# Variants of a minibinder against a Flavobacteriaceae response regulator

The target is a response regulator from Flavobacteriaceae.

Target sequence: MGKWSIGVIDDDDIYQMIMHKLICRTGLFKEKKKYCSAVMALEDFQDFNKALPDIILLDINMPEVDGWQFIERMRKLRPGFSTETRIYVVTSSIASSDVEKARTYEEIFEFLSKPLSVAKLKEIGEALDKSKSSA

Starting binder sequence: SRTARLLRRWLRNLLASRPRFIDESRQYYMRQGHSREEALRLARELADAEATEVTEVAQELIREHQ

Predicted starting complex, target first:
Amino acid sequence: MGKWSIGVIDDDDIYQMIMHKLICRTGLFKEKKKYCSAVMALEDFQDFNKALPDIILLDINMPEVDGWQFIERMRKLRPGFSTETRIYVVTSSIASSDVEKARTYEEIFEFLSKPLSVAKLKEIGEALDKSKSSA
Amino acid sequence: SRTARLLRRWLRNLLASRPRFIDESRQYYMRQGHSREEALRLARELADAEATEVTEVAQELIREHQ
């Protein structure tokens, strides 16, 4: 049984299915939450009685509310949310403007290319082990 | 099924993007302080492991949805 919860915010249903299997292979995550849109995630996160996922894998290119707008809306909805959840932006885009734009967001822990490997997902979970155990 | 066809297309597109994935991973490792040669080696190792894992996972899902 894993320790951490992880949320995947991405409108690509195939990617969601792939990520579910890869996340399961790590053995590090007790719960995976699937959000097929940023709107769906924001609706869930309005409930302050629910903890945020420990890790969020956030896609940028989504209809209606993109990944940047998701972060900006979270700032208003739950100020200080980045102390509760680590946000990894994960994208298939290699445009350098996205990389530079990601650097302007303090809430983004790391900017990554899709797809993520089991090894990378393990690194993400193990980084939480280190940060939480040293607290 | 339609899901199985979409999975096969997704996998095909992923594998075709392997050179781009290697280049992006190399840039990532260089930003972490690795030399270009070391970053390329790490990027290739990652791409090889990921291609195997993703192919296995995609094939599992295809079987589940046929």

All structures and effects on binding described here are computed, not measured.

Trial 1. Two mutations in the binder's first helix, Ser25 to Asn and Tyr28 to Lys, give a design that ranks higher than the start. Ser25 has no stable partner, whereas Asn25 hydrogen-bonds to target Ser113. Tyr28 lies against target Glu110 and bonds to target Lys120; Lys28 instead bonds to the backbone of target Phe111. Binder Phe21 and Glu24 also gain contacts. The new hydrogen bonds may help, but neither mutation can be credited alone. Both enter the incumbent, the best design so far.

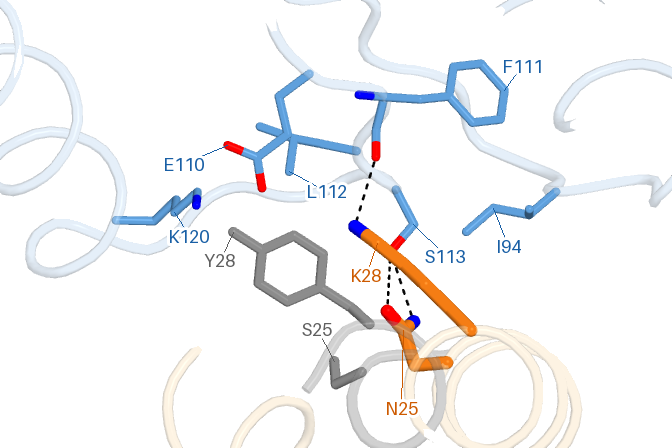
Binder Ser25 to Asn and Tyr28 to Lys near target Glu110, Phe111, Ser113 and Lys120, with old side chains gray, new ones orange and target residues blue. Only one of the repeated predictions is pictured each time, with dashes for its possible hydrogen bonds; the discussion ignores those that don't recur across predictions.

Trial 2. Glu53 to Gly, in the binder's second helix, leaves the ranking about the same. The glutamate rests against target Ser117 and Val118 and hydrogen-bonds to the latter's backbone, while glycine only grazes target Leu22 and Arg25. Those glutamate contacts look useful, yet appear dispensable. The incumbent stays.

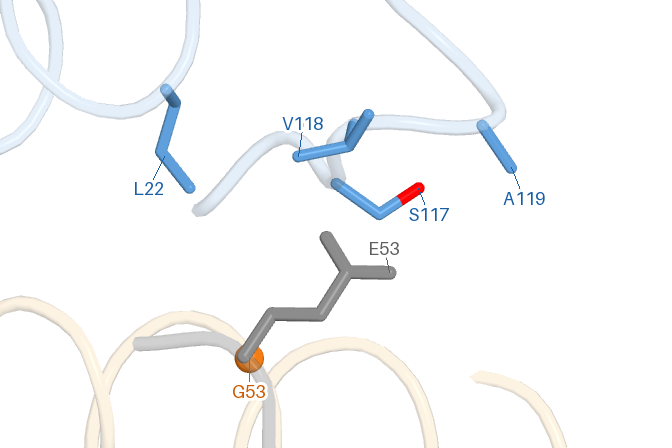
Binder Glu53 to Gly, with target Leu22, Ser117 and Val118.

Trial 3. The binder takes Arg5 to Met and Glu50 to Asp, and predicted affinity is essentially unchanged. Neither residue at position 5 engages the target consistently. Glu50, on the second helix, lies along target Pro115, Leu116 and Ser117 and bonds to the serine's backbone. The shorter aspartate still reaches the proline and bonds to the serine, which may be enough. Neither mutation is kept.

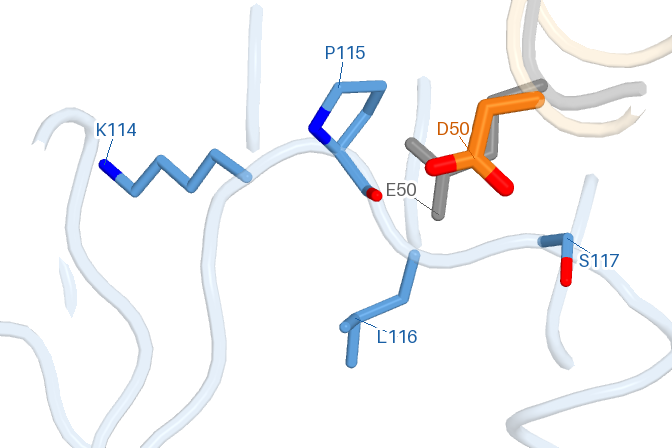
Binder Glu50 to Asp beside target Pro115, Leu116 and Ser117.

Trial 4. On its own, binder Glu50 to Asp scores level with the incumbent. Aspartate retains the contact with target Pro115 and the hydrogen bond to the backbone of target Ser117, though it covers less of the loop. This suggests that the previous result does not conceal two opposing effects. Glu50 remains.

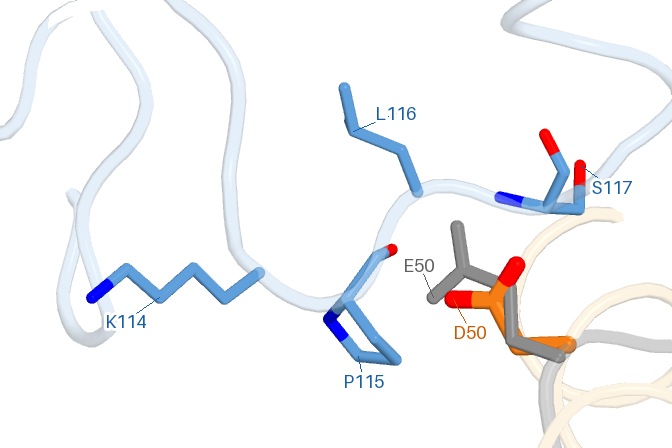
Binder Glu50 to Asp against target residues Lys114 through Ser117.

Trial 5. With Leu61 to Asp in the binder's second helix, predicted affinity falls sharply. Leucine nestles among Met17, Ile18 and Lys21 of a target helix. The variant cannot be placed reliably on the target, so its contacts are unknown. A likely cause is the cost of stripping water from a charged group to set it against a largely nonpolar patch. The incumbent keeps Leu61.

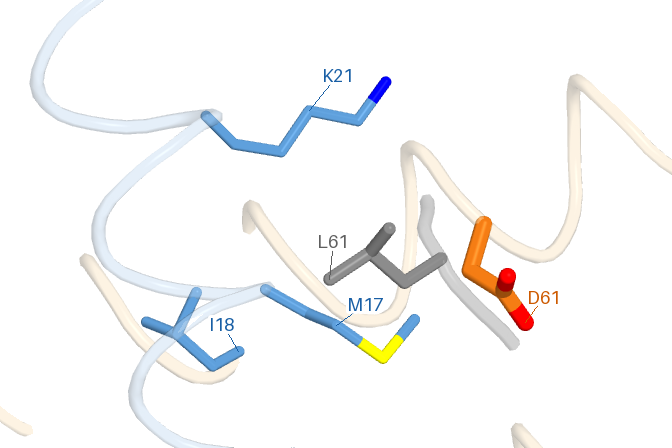
Binder Leu61 to Asp, superimposed on the earlier design's pose, with target Met17, Ile18 and Lys21.

Trial 6. Binder Glu53 to Arg ranks far lower than the incumbent. Arginine still touches target Val118, but loses the backbone hydrogen bond and brings a positive charge close to target Arg25. On the binder's other helix, Asn25 and Lys28 lose their hydrogen bonds too. Since glycine is tolerated here, the harm probably comes from arginine's charge or bulk more than from removing glutamate. The mutation is dropped.

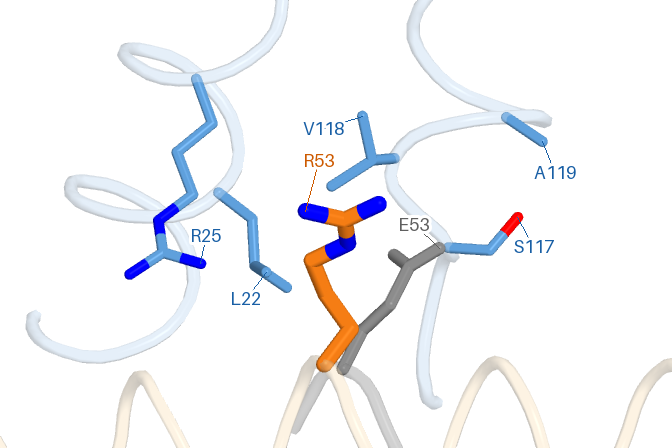
Binder Glu53 to Arg, shown with target Arg25, Ser117 and Val118.

Trial 7. Changing binder Glu50 to Tyr makes no appreciable difference to the ranking. Tyrosine lies against target Pro115 and Ser117, without glutamate's backbone hydrogen bond or its contact with target Leu116. The position apparently needs no negative charge and has room for a ring. The incumbent stands.

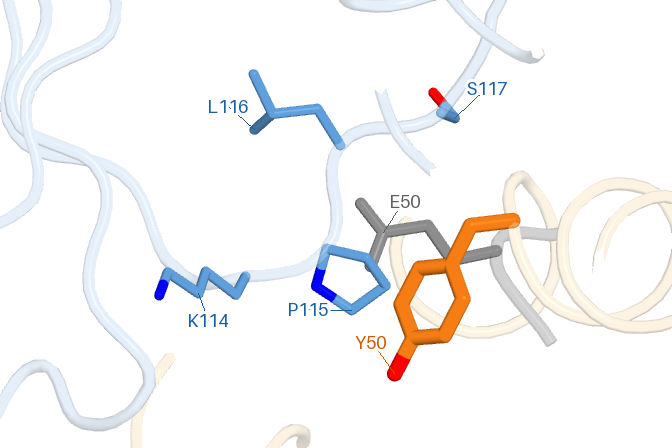
Binder Glu50 to Tyr alongside target Pro115, Leu116 and Ser117.

Trial 8. After Val57 to Tyr in the binder's second helix, the modelled interface deteriorates greatly. Valine fits among target Ile18, Lys21, Leu22 and Arg25. Tyrosine reaches target Val118 and hydrogen-bonds to Arg25, but leaves Ile18, and binder Glu56 loses its salt bridge to that same arginine. The ring seems too large for this site, and a new hydrogen bond does not compensate. Val57 is retained.

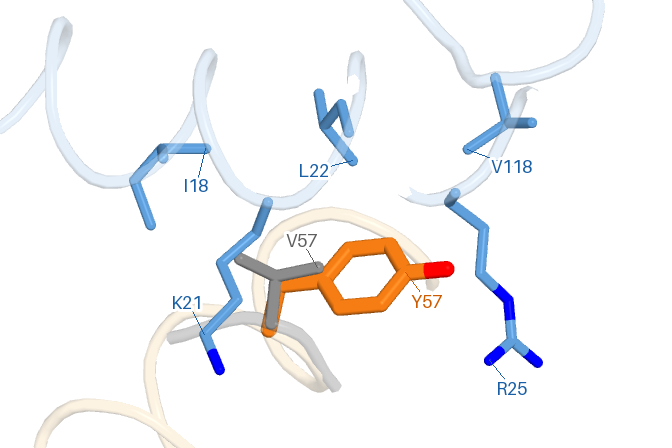
Binder Val57 to Tyr among target Ile18, Lys21, Leu22, Arg25 and Val118.

Trial 9. Leu14 to Met, in the binder's first helix, is about equal to the incumbent by the score. Both side chains rest on target Pro115. They are nonpolar and similar in volume, so methionine plausibly does the same job. It is not adopted.

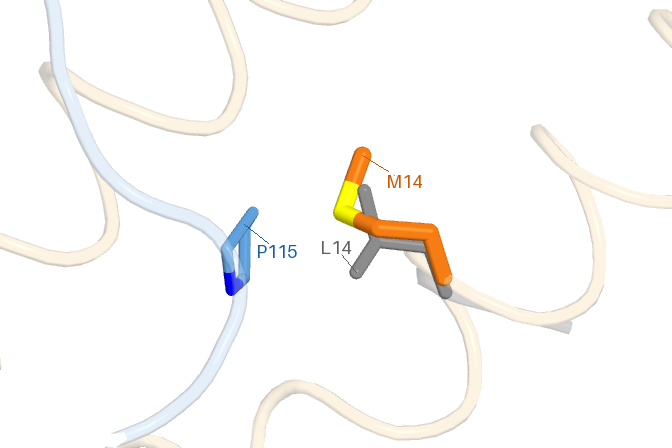
Binder Leu14 to Met next to target Pro115.

Trial 10. Pairing Lys28 to Glu with Glu53 to Gly in the binder leaves predicted affinity roughly steady. Position 28 exchanges its bond to the backbone of target Phe111 for contact with target Ile94 and a salt bridge to target Arg103. Gly53 again merely brushes target Leu22 and Arg25. The charge reversal may be tolerated because the side chain finds another partner. Neither mutation carries forward.

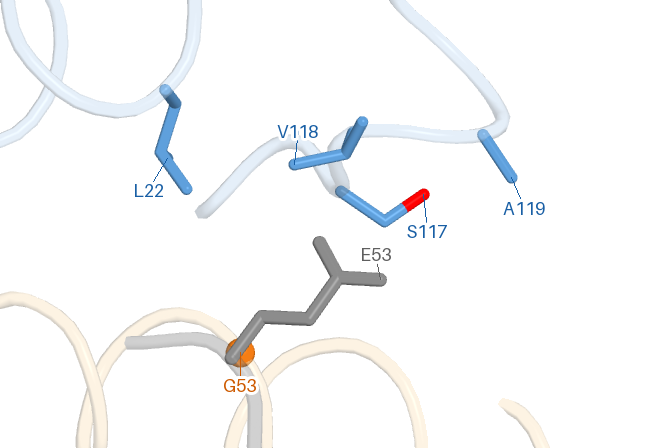
Binder Glu53 to Gly, one mutation of the pair, near target Leu22, Ser117 and Val118.

Trial 11. Binder Leu14 to Phe scores above the incumbent. Like leucine, phenylalanine contacts target Pro115. Aromatic faces often stack favorably against proline rings, which could explain why it offers something that methionine does not. The contacts alone do not show the benefit, since binder Asn25 and Lys28 actually lose their hydrogen bonds to the target. The Phe14 design becomes the incumbent.

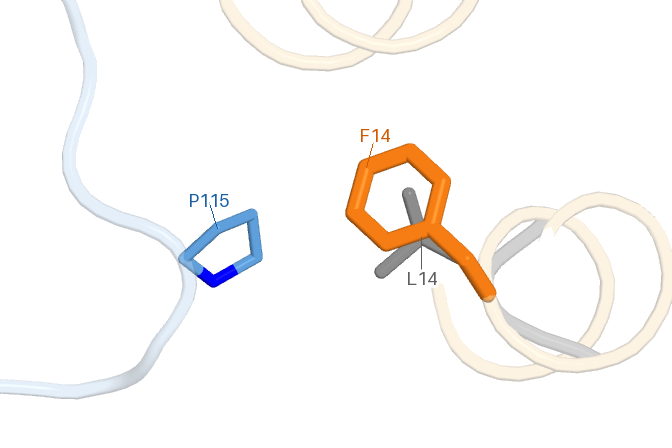
Binder Leu14 to Phe next to target Pro115.

Trial 12. Arg2 to Leu and Glu53 to Gly together leave the binder's rank about where it is. Position 2, at the start of the first helix, makes no lasting contact in either form. Glycine gives up the hold on target Val118, while binder Glu50 gains contact with target Ser117 and binder Glu60 pairs with target Lys21. The side chain at 53 again looks optional. The incumbent is unchanged.

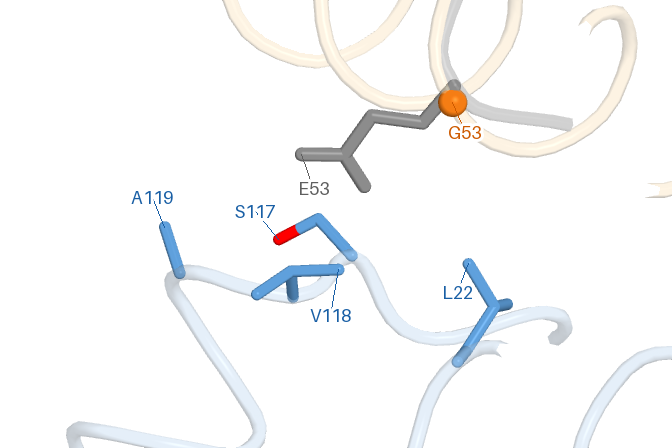
Binder Glu53 to Gly in the neighborhood of target Leu22, Val118 and Ala119.

Trial 13. A binder carrying Glu24 to Arg and Glu53 to Lys is inferior by the score. Glu24, on the first helix, touches and hydrogen-bonds to target Ser93 and Ile94; arginine leaves that loop to bond with target Ser113. Lys53 stays on target Val118 but loses the backbone bond and sits near target Lys122. Repulsion would agree with trial 6, although the lost loop contacts could also be responsible. Both mutations are discarded.

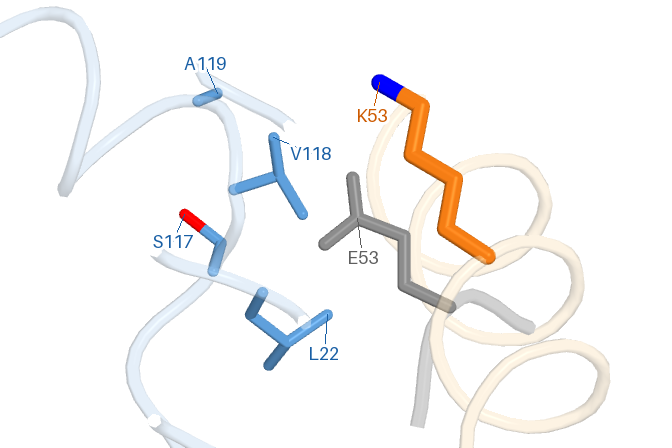
Binder Glu53 to Lys, with target Leu22, Ser117 and Val118.

Trial 14. Leu6 to Trp, in the binder's first helix, lowers predicted affinity. Leucine sits against target Ile14, whereas tryptophan makes only glancing contact with it. The broad, rigid ring presumably cannot settle where leucine does, so a larger nonpolar side chain yields less packing. Leu6 stays.

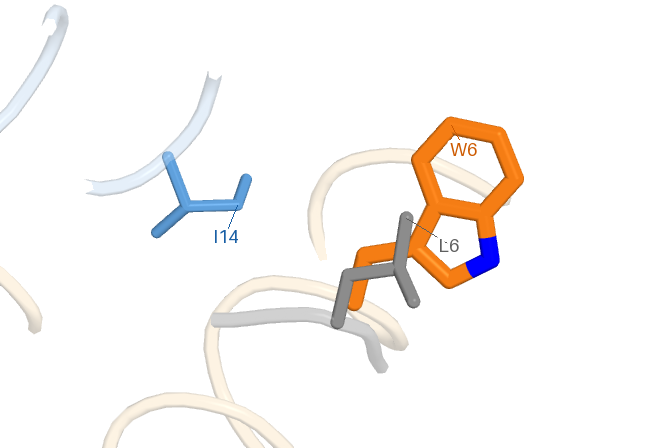
Binder Leu6 to Trp beside target Ile14.

Trial 15. Trp10 to Ile, a turn further along the same binder helix, scores far below the incumbent. Tryptophan both covers target Ile14 and Ile18 and hydrogen-bonds to target Asp12. Isoleucine keeps the nonpolar contacts but has no side-chain donor, and binder Glu53 also loses its bond to target Val118. Tryptophan's size and its ring NH may both matter; this mutation removes them together. The incumbent keeps Trp10.

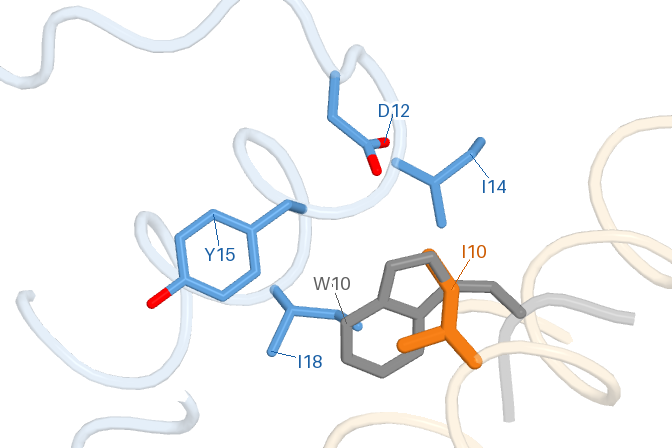
Binder Trp10 to Ile with target Asp12, Ile14, Tyr15 and Ile18.

Trial 16. With binder Glu50 to Thr, the modelled interface improves. In the incumbent, Glu50 now only skims target Pro115 and Ser117, while threonine settles against the proline. Binder Val54 joins it there, binder Lys28 forms a salt bridge with target Glu110, and binder Arg31 meets target Val99. A compact, neutral side chain may allow closer seating than aspartate or tyrosine, although those were tried before Phe14 was present. Thr50 is carried forward.

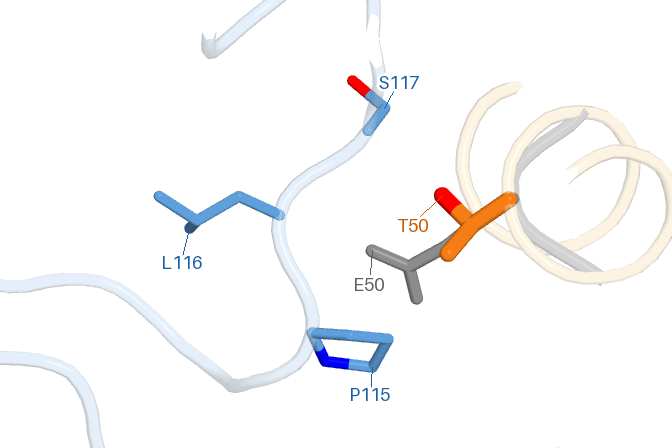
Binder Glu50 to Thr beside target Pro115, Leu116 and Ser117.

Trial 17. Glu56 to Gln, in the binder's second helix, ranks on a par with the incumbent. The salt bridge to target Arg25 becomes a hydrogen bond to the same residue. A neutral polar partner seems to serve about as well as a charged one here. Glu56 remains.

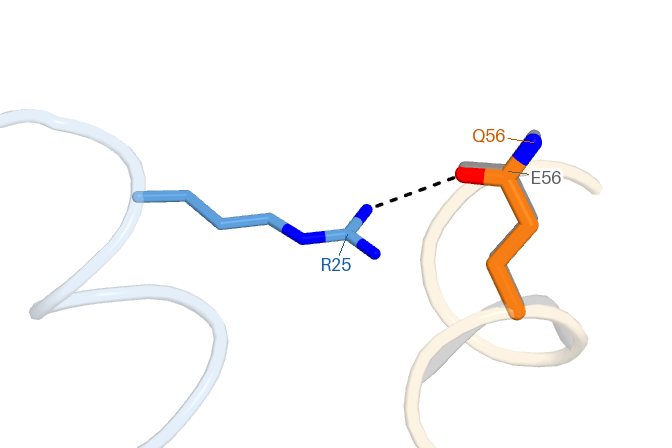
Binder Glu56 to Gln near target Arg25.

Trial 18. Combining Leu61 to Asp and His65 to Arg near the binder's C terminus makes predicted affinity fall. Aspartate touches target Met17 and Lys21 but lacks leucine's contact with target Ile18, and binder Thr3 comes away from Met17. Position 65 scarcely reaches that methionine with either side chain. Trial 5 points to Asp61 as the likely cause, while the effect of Arg65 alone is unknown. Neither is kept.

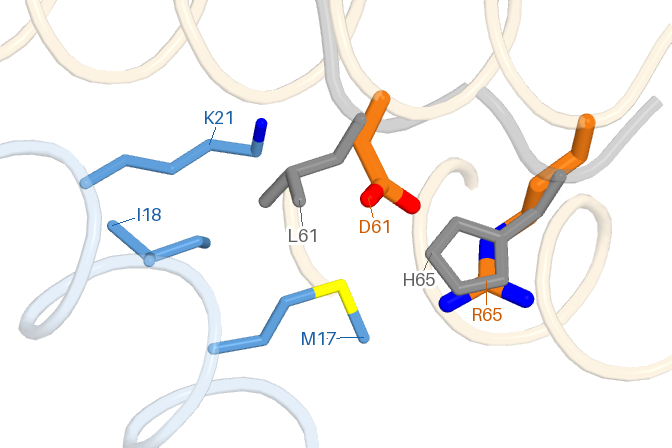
Binder Leu61 to Asp and His65 to Arg, with target Met17, Ile18 and Lys21.

The best design overall is the incumbent from trial 16, carrying Leu14 to Phe, Ser25 to Asn, Tyr28 to Lys and Glu50 to Thr. It ranks far higher than the start, and its interface is predicted with confidence.

Final binder sequence: SRTARLLRRWLRNFLASRPRFIDENRQKYMRQGHSREEALRLARELADATATEVTEVAQELIREHQ

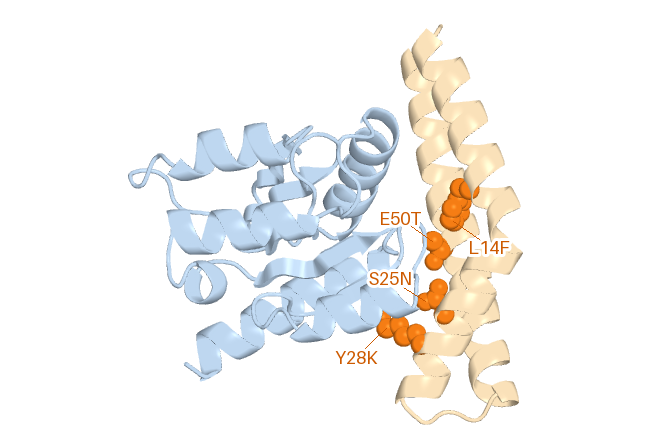
The whole final complex, with the target pale blue, the binder pale orange and side chains that differ from the start as orange spheres.

The predictions favor a binder that fits nonpolar side chains closely against the target helix bearing Ile14, Met17, Ile18 and Leu22. Binder Trp10, Val57 and Leu61 appear central: a large ring that can also bond to target Asp12, a small branched side chain, and a medium aliphatic one. Binder Leu6 supports them. At target Pro115, the preferred combination is an aromatic ring at binder position 14 and a compact threonine at 50.

Around this core, the favored binder residues are polar. Glu24 meets the target loop at Ser93 and Ile94, while Asn25 and Lys28, beneficial as a pair, reach target Ser113 and Glu110. Binder glutamates 56, 60 and 64 complement target Lys21 and Arg25, though glutamine also suffices at 56.

The models argue against an aspartate at binder position 61, large rings at 6 or 57, and a smaller aliphatic residue at 10. Position 53 can lose its side chain with little predicted cost, but a positive charge there, within reach of target Arg25 or Lys122, is best avoided.